An arginine on one strand of our target, a DNA modification methylase from Microbacterium, offers a positive charge beside a pair of threonines. Helices 2 and 5 of a 92-residue minibinder lie across this patch. Every structure and binding effect here is computed, and none has been measured.

Target: MLAAGALGTAVLLGASGCALISTQATTIQYSPSDGITVSAESGPVQIRNVLIVANEDGSAGNLLGAFVNSTDDNHTVSMEFGEPGSGISETVRVPANTVISLGVDGEEPILLEGIEMLPGSDVPASFQSGDGETILTDVPVLDGEQDYLAPFVPES

Starting binder: SLEEFVDFMEREMGIERADARRIRRQFEIFIDDEDVIDRLWRIAREGYERGESYEDIMENMMDELEDYLDAEDYRAFRNVMKQVFERNAARR

Each round mutates the binder and compares the result with the current lead, initially the starting design.

## Round 1

Is binding lost with Arg22→Ser + Arg25→Lys + Gln26→Asn? These helix 2 residues hydrogen-bond along the target's Ser89–Thr91 strand, with Arg25 salt-bridging Glu90.

Prediction: Yes, it declines sharply. No reliable complex emerges, perhaps because the shorter side chains cannot reach the strand.

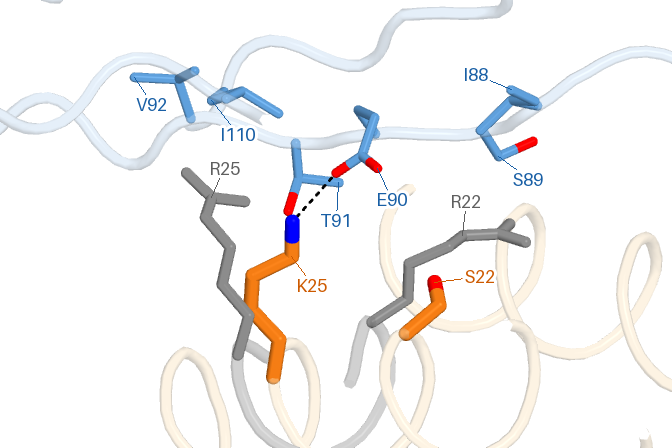
Arg25→Lys and Arg22→Ser (old side chains gray, new orange) near target Ser89, Glu90 and Thr91 (blue). In every panel, a dashed line is a polar contact in that particular model; the text counts only contacts that most of the models share.

## Round 2

Does Arg22→Trp + Val80→Gly + Gln83→Ile cost us binding? All three touch target Ser89, and Arg22 and Gln83 hydrogen-bond to its backbone.

Prediction: Yes, a great deal. The binder finds no convincing placement. Lost backbone bonds could be responsible, as could glycine loosening helix 5.

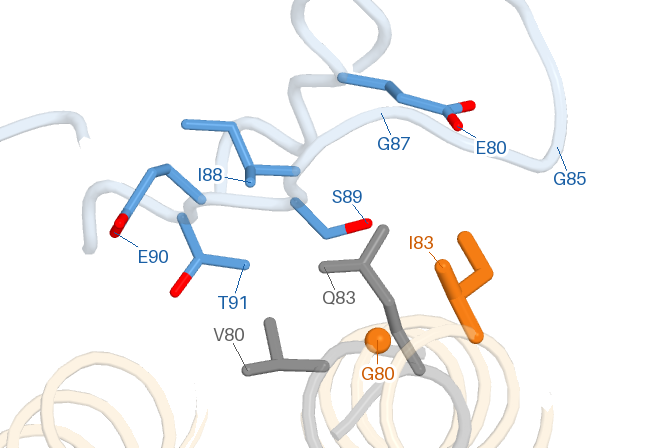
Gln83→Ile and Val80→Gly near target Ile88 and Ser89.

## Round 3

What verdict describes binding after Gln26→Asn + Glu72→Phe + Val80→Ser? On the target, Gln26 hydrogen-bonds to Glu90 and Thr91, Glu72 to His75 and Gly130, while Val80 rests against Ser89.

Prediction: Collapse. Docking becomes uncertain. Phenylalanine cannot make glutamate's hydrogen bonds, though any of the mutations may contribute.

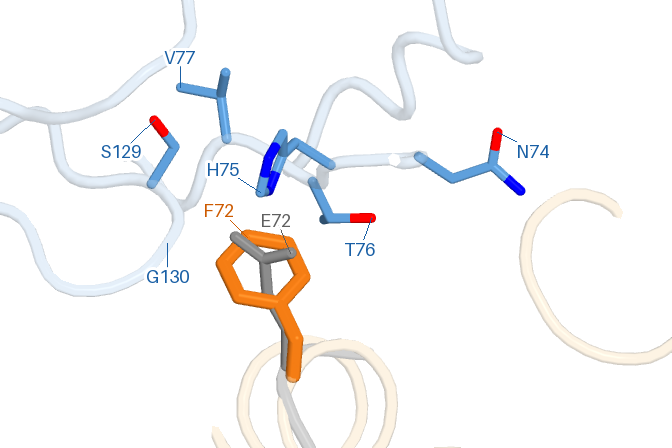
Glu72→Phe, overlaid on the earlier pose, near target His75 and Gly130.

## Round 4

Would Asp73→Phe + Asn79→Asp + Gln83→Gly outcompete the current lead? Asp73 pairs with target Arg93 and Thr76, Asn79 grazes Ser89, and Gln83 holds the Gly87 and Ser89 backbone.

Prediction: No, it would plausibly lose by far. No clear binding mode remains, probably because polar anchors vanish at both ends of helix 5's contact surface.

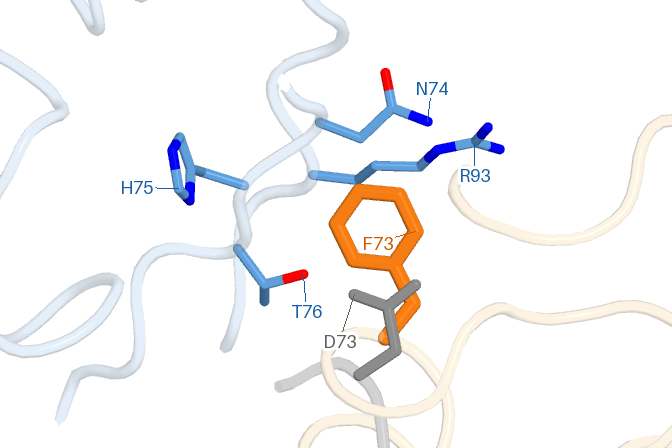
Asp73→Phe near target Thr76 and Arg93.

## Round 5

Is binding better after Arg21→Lys + Gln26→Ser + Ile29→Trp, or not? Arg21 salt-bridges target Glu113, Gln26 bonds to Glu90 and Thr91, and Ile29 leans on Arg93.

Prediction: Not. It's far worse, with no trustworthy pose. Serine may be too short, or tryptophan too bulky.

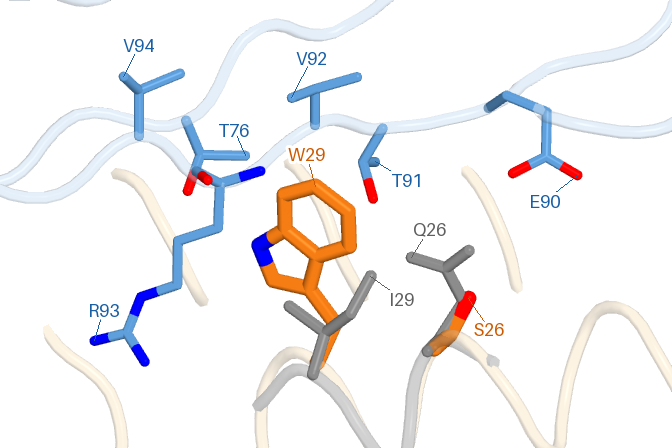
Ile29→Trp and Gln26→Ser, overlaid on the earlier pose, near target Thr91 and Arg93.

## Round 6

We need a binder at least as good as the current lead. Does Ala18→Asn + Ala76→Val + Arg87→Tyr clear that bar? The alanines sit against target Glu113 and Thr76 respectively, and Arg87 brushes Ile88.

Prediction: No, it falls far short. The complex is unresolved, possibly because the alanine sites lack room for more.

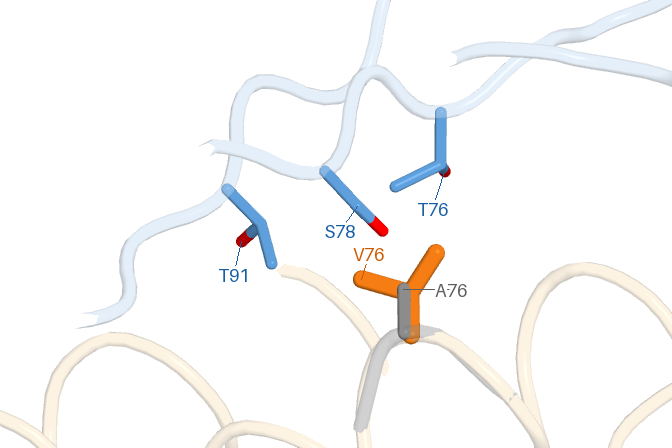
Ala76→Val, overlaid on the earlier pose, near target Thr76 and Ser78.

## Round 7

Is binding lost with Glu72→Ser alone? Glu72 lies against target His75 and Thr76, hydrogen-bonding to His75 and the Gly130 backbone.

Prediction: Yes, severely. This one mutation leaves the pose in doubt, suggesting that the site needs glutamate's reach or charge.

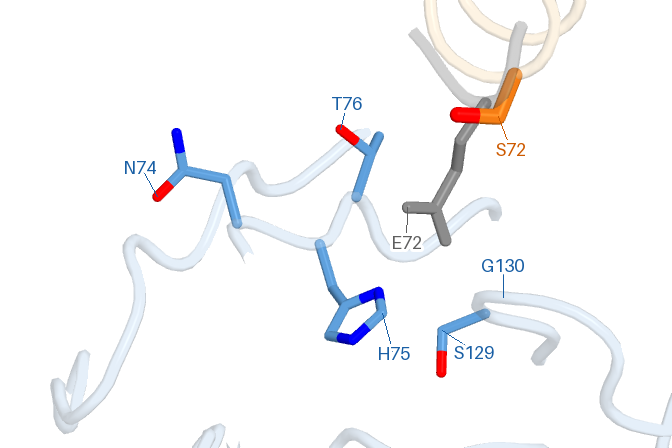
Glu72→Ser near target His75, Thr76 and Gly130.

## Round 8

Does Arg21→Ile + Arg22→Asp + Gln26→Tyr cost us anything? The arginines engage target Glu113, Ile88 and Ser89, and Gln26 engages Glu90 and Thr91.

Prediction: Yes, much binding is lost. No dependable arrangement appears. Removing positive charges and adding a negative one probably suits this acidic patch poorly.

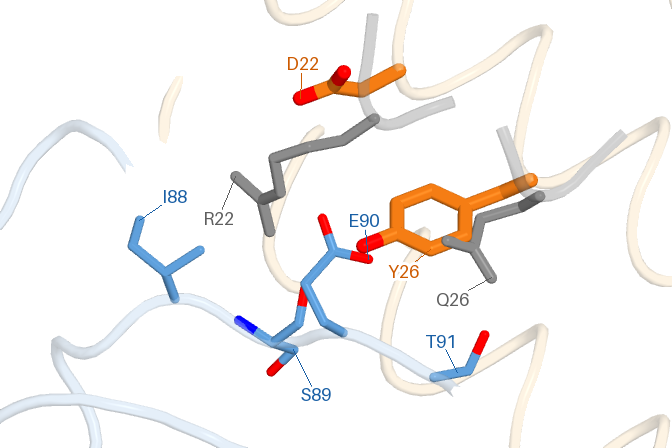
Arg22→Asp and Gln26→Tyr, overlaid on the earlier pose, near target Ser89 and Glu90.

## Round 9

What does Phe30→Tyr do to binding? The Phe30 ring nestles against target Thr76, Thr91 and Arg93.

Prediction: Improvement. Tyr30 still meets Thr91 and Arg93, and now hydrogen-bonds to both threonines. Binder Glu72 also gains a bond to the Thr76 backbone. The added hydroxyl likely satisfies polar groups that phenylalanine could only cover. This becomes the current lead.

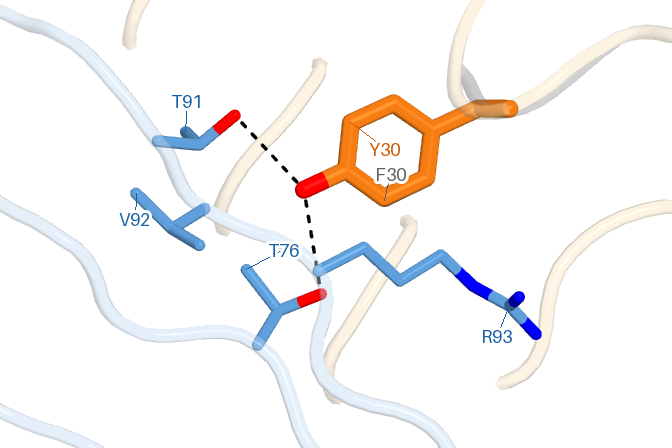
Phe30→Tyr near target Thr76, Thr91 and Arg93.

## Round 10

Would Glu28→Asp outcompete the current lead? Glu28, on helix 2, has no lasting contact with the target.

Prediction: Plausibly not; they look evenly matched. Asp28 also stays clear of the target and keeps the charge, which may explain the tie. The lead stands.

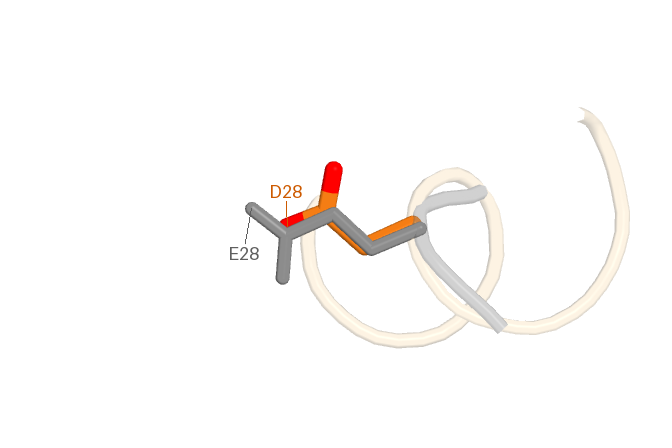
Glu28→Asp, with no target residue close enough to draw.

## Round 11

Is binding better after Glu52→Leu + Gln83→Asn + Val84→Leu, or not? Gln83 grips target Gly87 through Ser89. Neither Glu52, in a loop, nor Val84 steadily touches the target.

Prediction: Not. It's much worse. Asn83 keeps the backbone bonds but loses Ile88 and the other hydrogen bond to Ser89, and binder Asn79 also lets go of Ser89. Neither leucine makes steady contact, and the cause is not isolated.

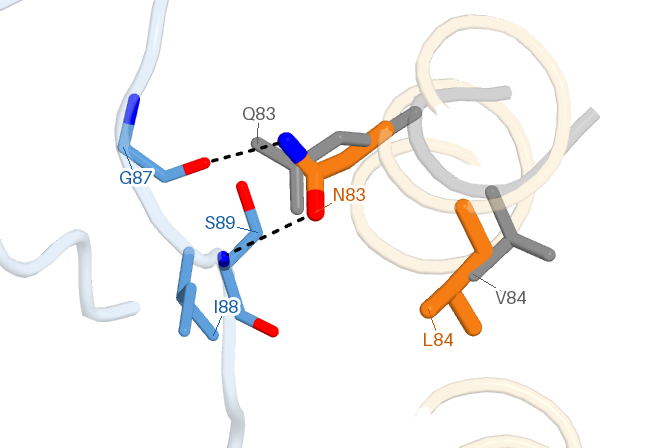
Gln83→Asn and Val84→Leu near target Gly87, Ile88 and Ser89.

## Round 12

Does Ile29→Glu + Tyr30→Gln + Val80→Thr at least match the current lead? Ile29 and Tyr30 flank target Arg93, Tyr30 bonds to the threonines, and Val80 touches Ser89 and Glu90.

Prediction: No, it falls well below. The binder has no settled position, perhaps because polar replacements sacrifice nonpolar packing.

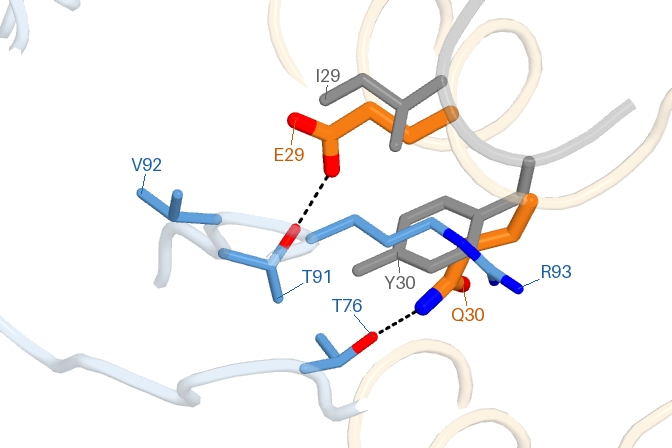
Tyr30→Gln and Ile29→Glu near target Thr76, Thr91 and Arg93.

## Round 13

Is binding lost with Glu28→Asp + Glu52→Leu + Gln83→Asn? Only Gln83 steadily contacts the target, along Gly87 to Ser89.

Prediction: No, it's gained, and all three mutations enter the current lead. Asn83 retains the backbone bonds and touches both Ile88 and Ser89. Binder Arg87 now meets target Ile88 and the Gly114 backbone, while Arg22 trades a Glu90 salt bridge for packing and Asn79 loses its Ser89 bond.

No single mutation earns the credit. Round 11 shared Leu52 and Asn83, and Asp28 alone looked neutral, so Leu84 is the likely culprit there.

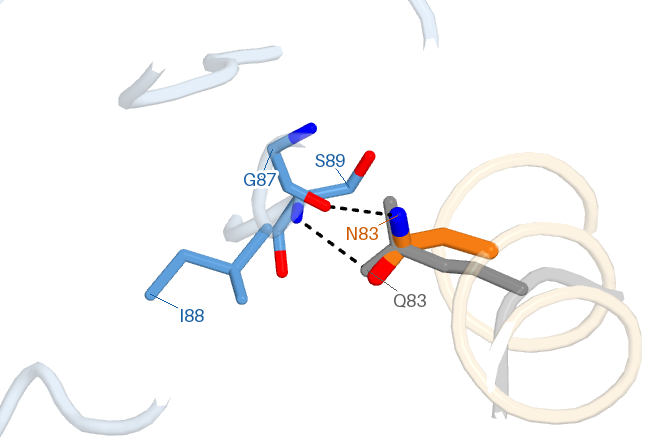
Gln83→Asn near target Gly87, Ile88 and Ser89.

## Round 14

Does Asn83→Gly cost us binding? Asn83 hydrogen-bonds to the target's Gly87 and Ser89 backbone.

Prediction: Yes, heavily. Gly83 holds nothing steadily. Binder Arg87 releases Ile88 and Gly114, and Arg22 shifts from Ser89 toward Glu90 and Glu113. The amide seems to steady this whole corner.

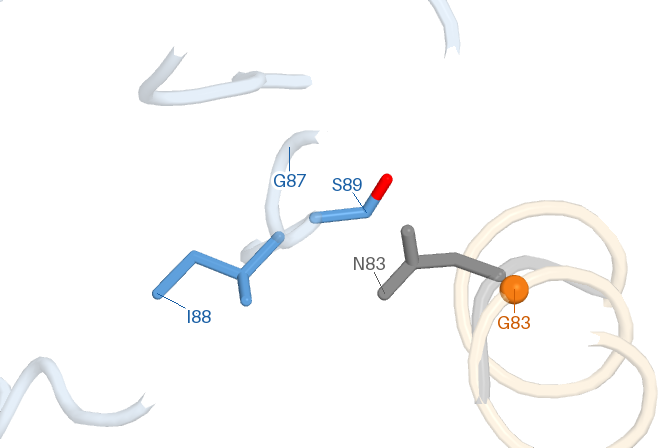
Asn83→Gly near target Gly87, Ile88 and Ser89.

## Round 15

What verdict sums up binding after Asp73→Tyr? Asp73 salt-bridges target Arg93 and hydrogen-bonds to Thr76.

Prediction: Decline. Tyr73 lies against His75, Thr76 and Arg93 but makes neither polar interaction. Packing apparently cannot repay the lost bonds.

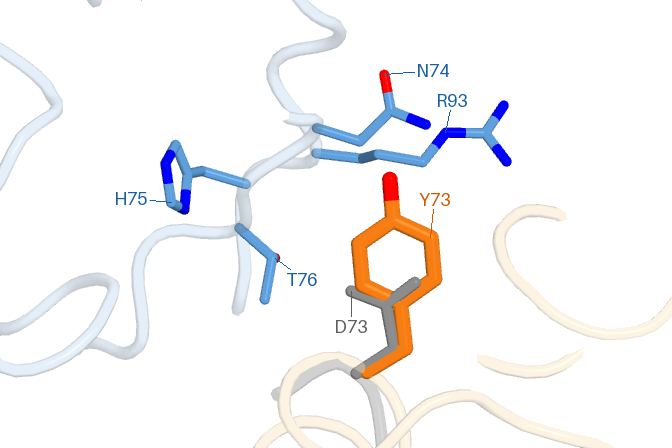
Asp73→Tyr near target His75, Thr76 and Arg93.

## Round 16

Would Glu72→Ala + Ala76→Val + Val80→Ile outcompete the current lead? Along helix 5, Glu72 bonds to target His75, Thr76 and Gly130, Ala76 touches Thr76, and Val80 meets Ser89 and Glu90.

Prediction: No, it would plausibly lose badly. No credible pose survives. Given round 7, losing Glu72 might suffice, though crowding could contribute.

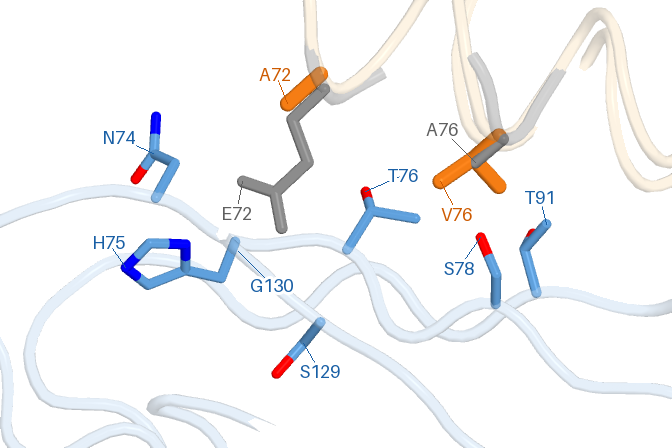
Glu72→Ala and Ala76→Val, overlaid on the earlier pose, near target His75 and Thr76.

## Round 17

Is binding better after Asn83→His, or not? Asn83 touches target Ile88 and bonds to the backbone on either side.

Prediction: Not. It's far worse. His83 merely rests against Ser89, and binder Arg22 and Arg87 lose their bonds to Ser89 and Gly114 respectively. The ring probably cannot reproduce an amide's geometry.

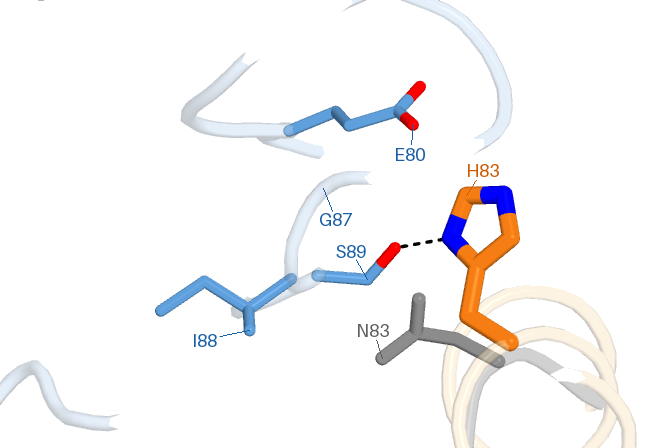
Asn83→His near target Gly87, Ile88 and Ser89.

## Round 18

Does Arg25→Tyr keep the binder at least level with the current lead? Arg25 salt-bridges target Glu90, bonds to the Thr91 backbone and lies against Ile110.

Prediction: No, it misses by a wide margin. The docking is no longer dependable, likely because tyrosine lacks arginine's charge and flexible reach.

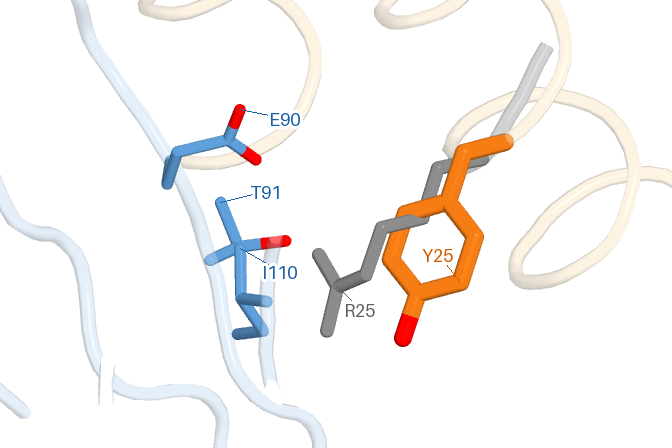
Arg25→Tyr near target Glu90, Thr91 and Ile110.

## What this target wants

The best design comes from round 13 and carries Glu28→Asp + Phe30→Tyr + Glu52→Leu + Gln83→Asn. It is predicted to bind far better than the start, with a confidently modelled interface.

Final binder: SLEEFVDFMEREMGIERADARRIRRQFDIYIDDEDVIDRLWRIAREGYERGLSYEDIMENMMDELEDYLDAEDYRAFRNVMKNVFERNAARR

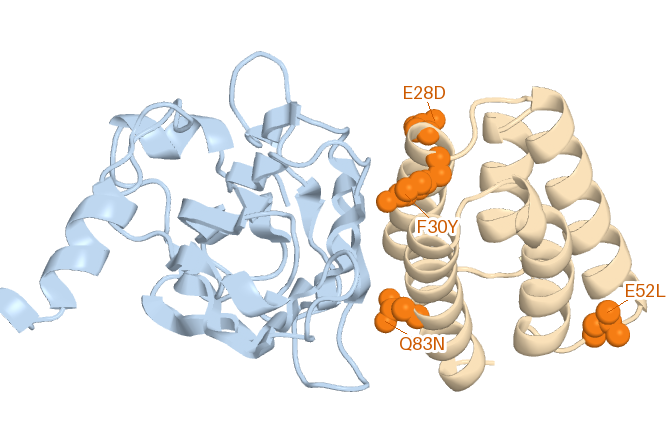
The final complex, with the target pale blue, the binder pale orange and mutated side chains as orange spheres.

The predictions favor matching this target's polar groups and exposed backbone. On binder helix 2, they favor Arg25 opposite target Glu90 and Tyr30 bridging the threonines. On helix 5, they favor Glu72 reaching target His75 and Gly130, Asp73 opposite Arg93, and an amide at 83 for the Gly87 and Ser89 backbone.

Binder Arg21, Arg22, Gln26 and Arg87 add polar contacts, and Ala18, Ile29, Ala76 and Val80 add close packing, though these were only mutated in combinations. The predictions argue against shortening the side chain at 72, removing it at 83, or replacing polar anchors with rings, and probably against enlarging Val84 to leucine.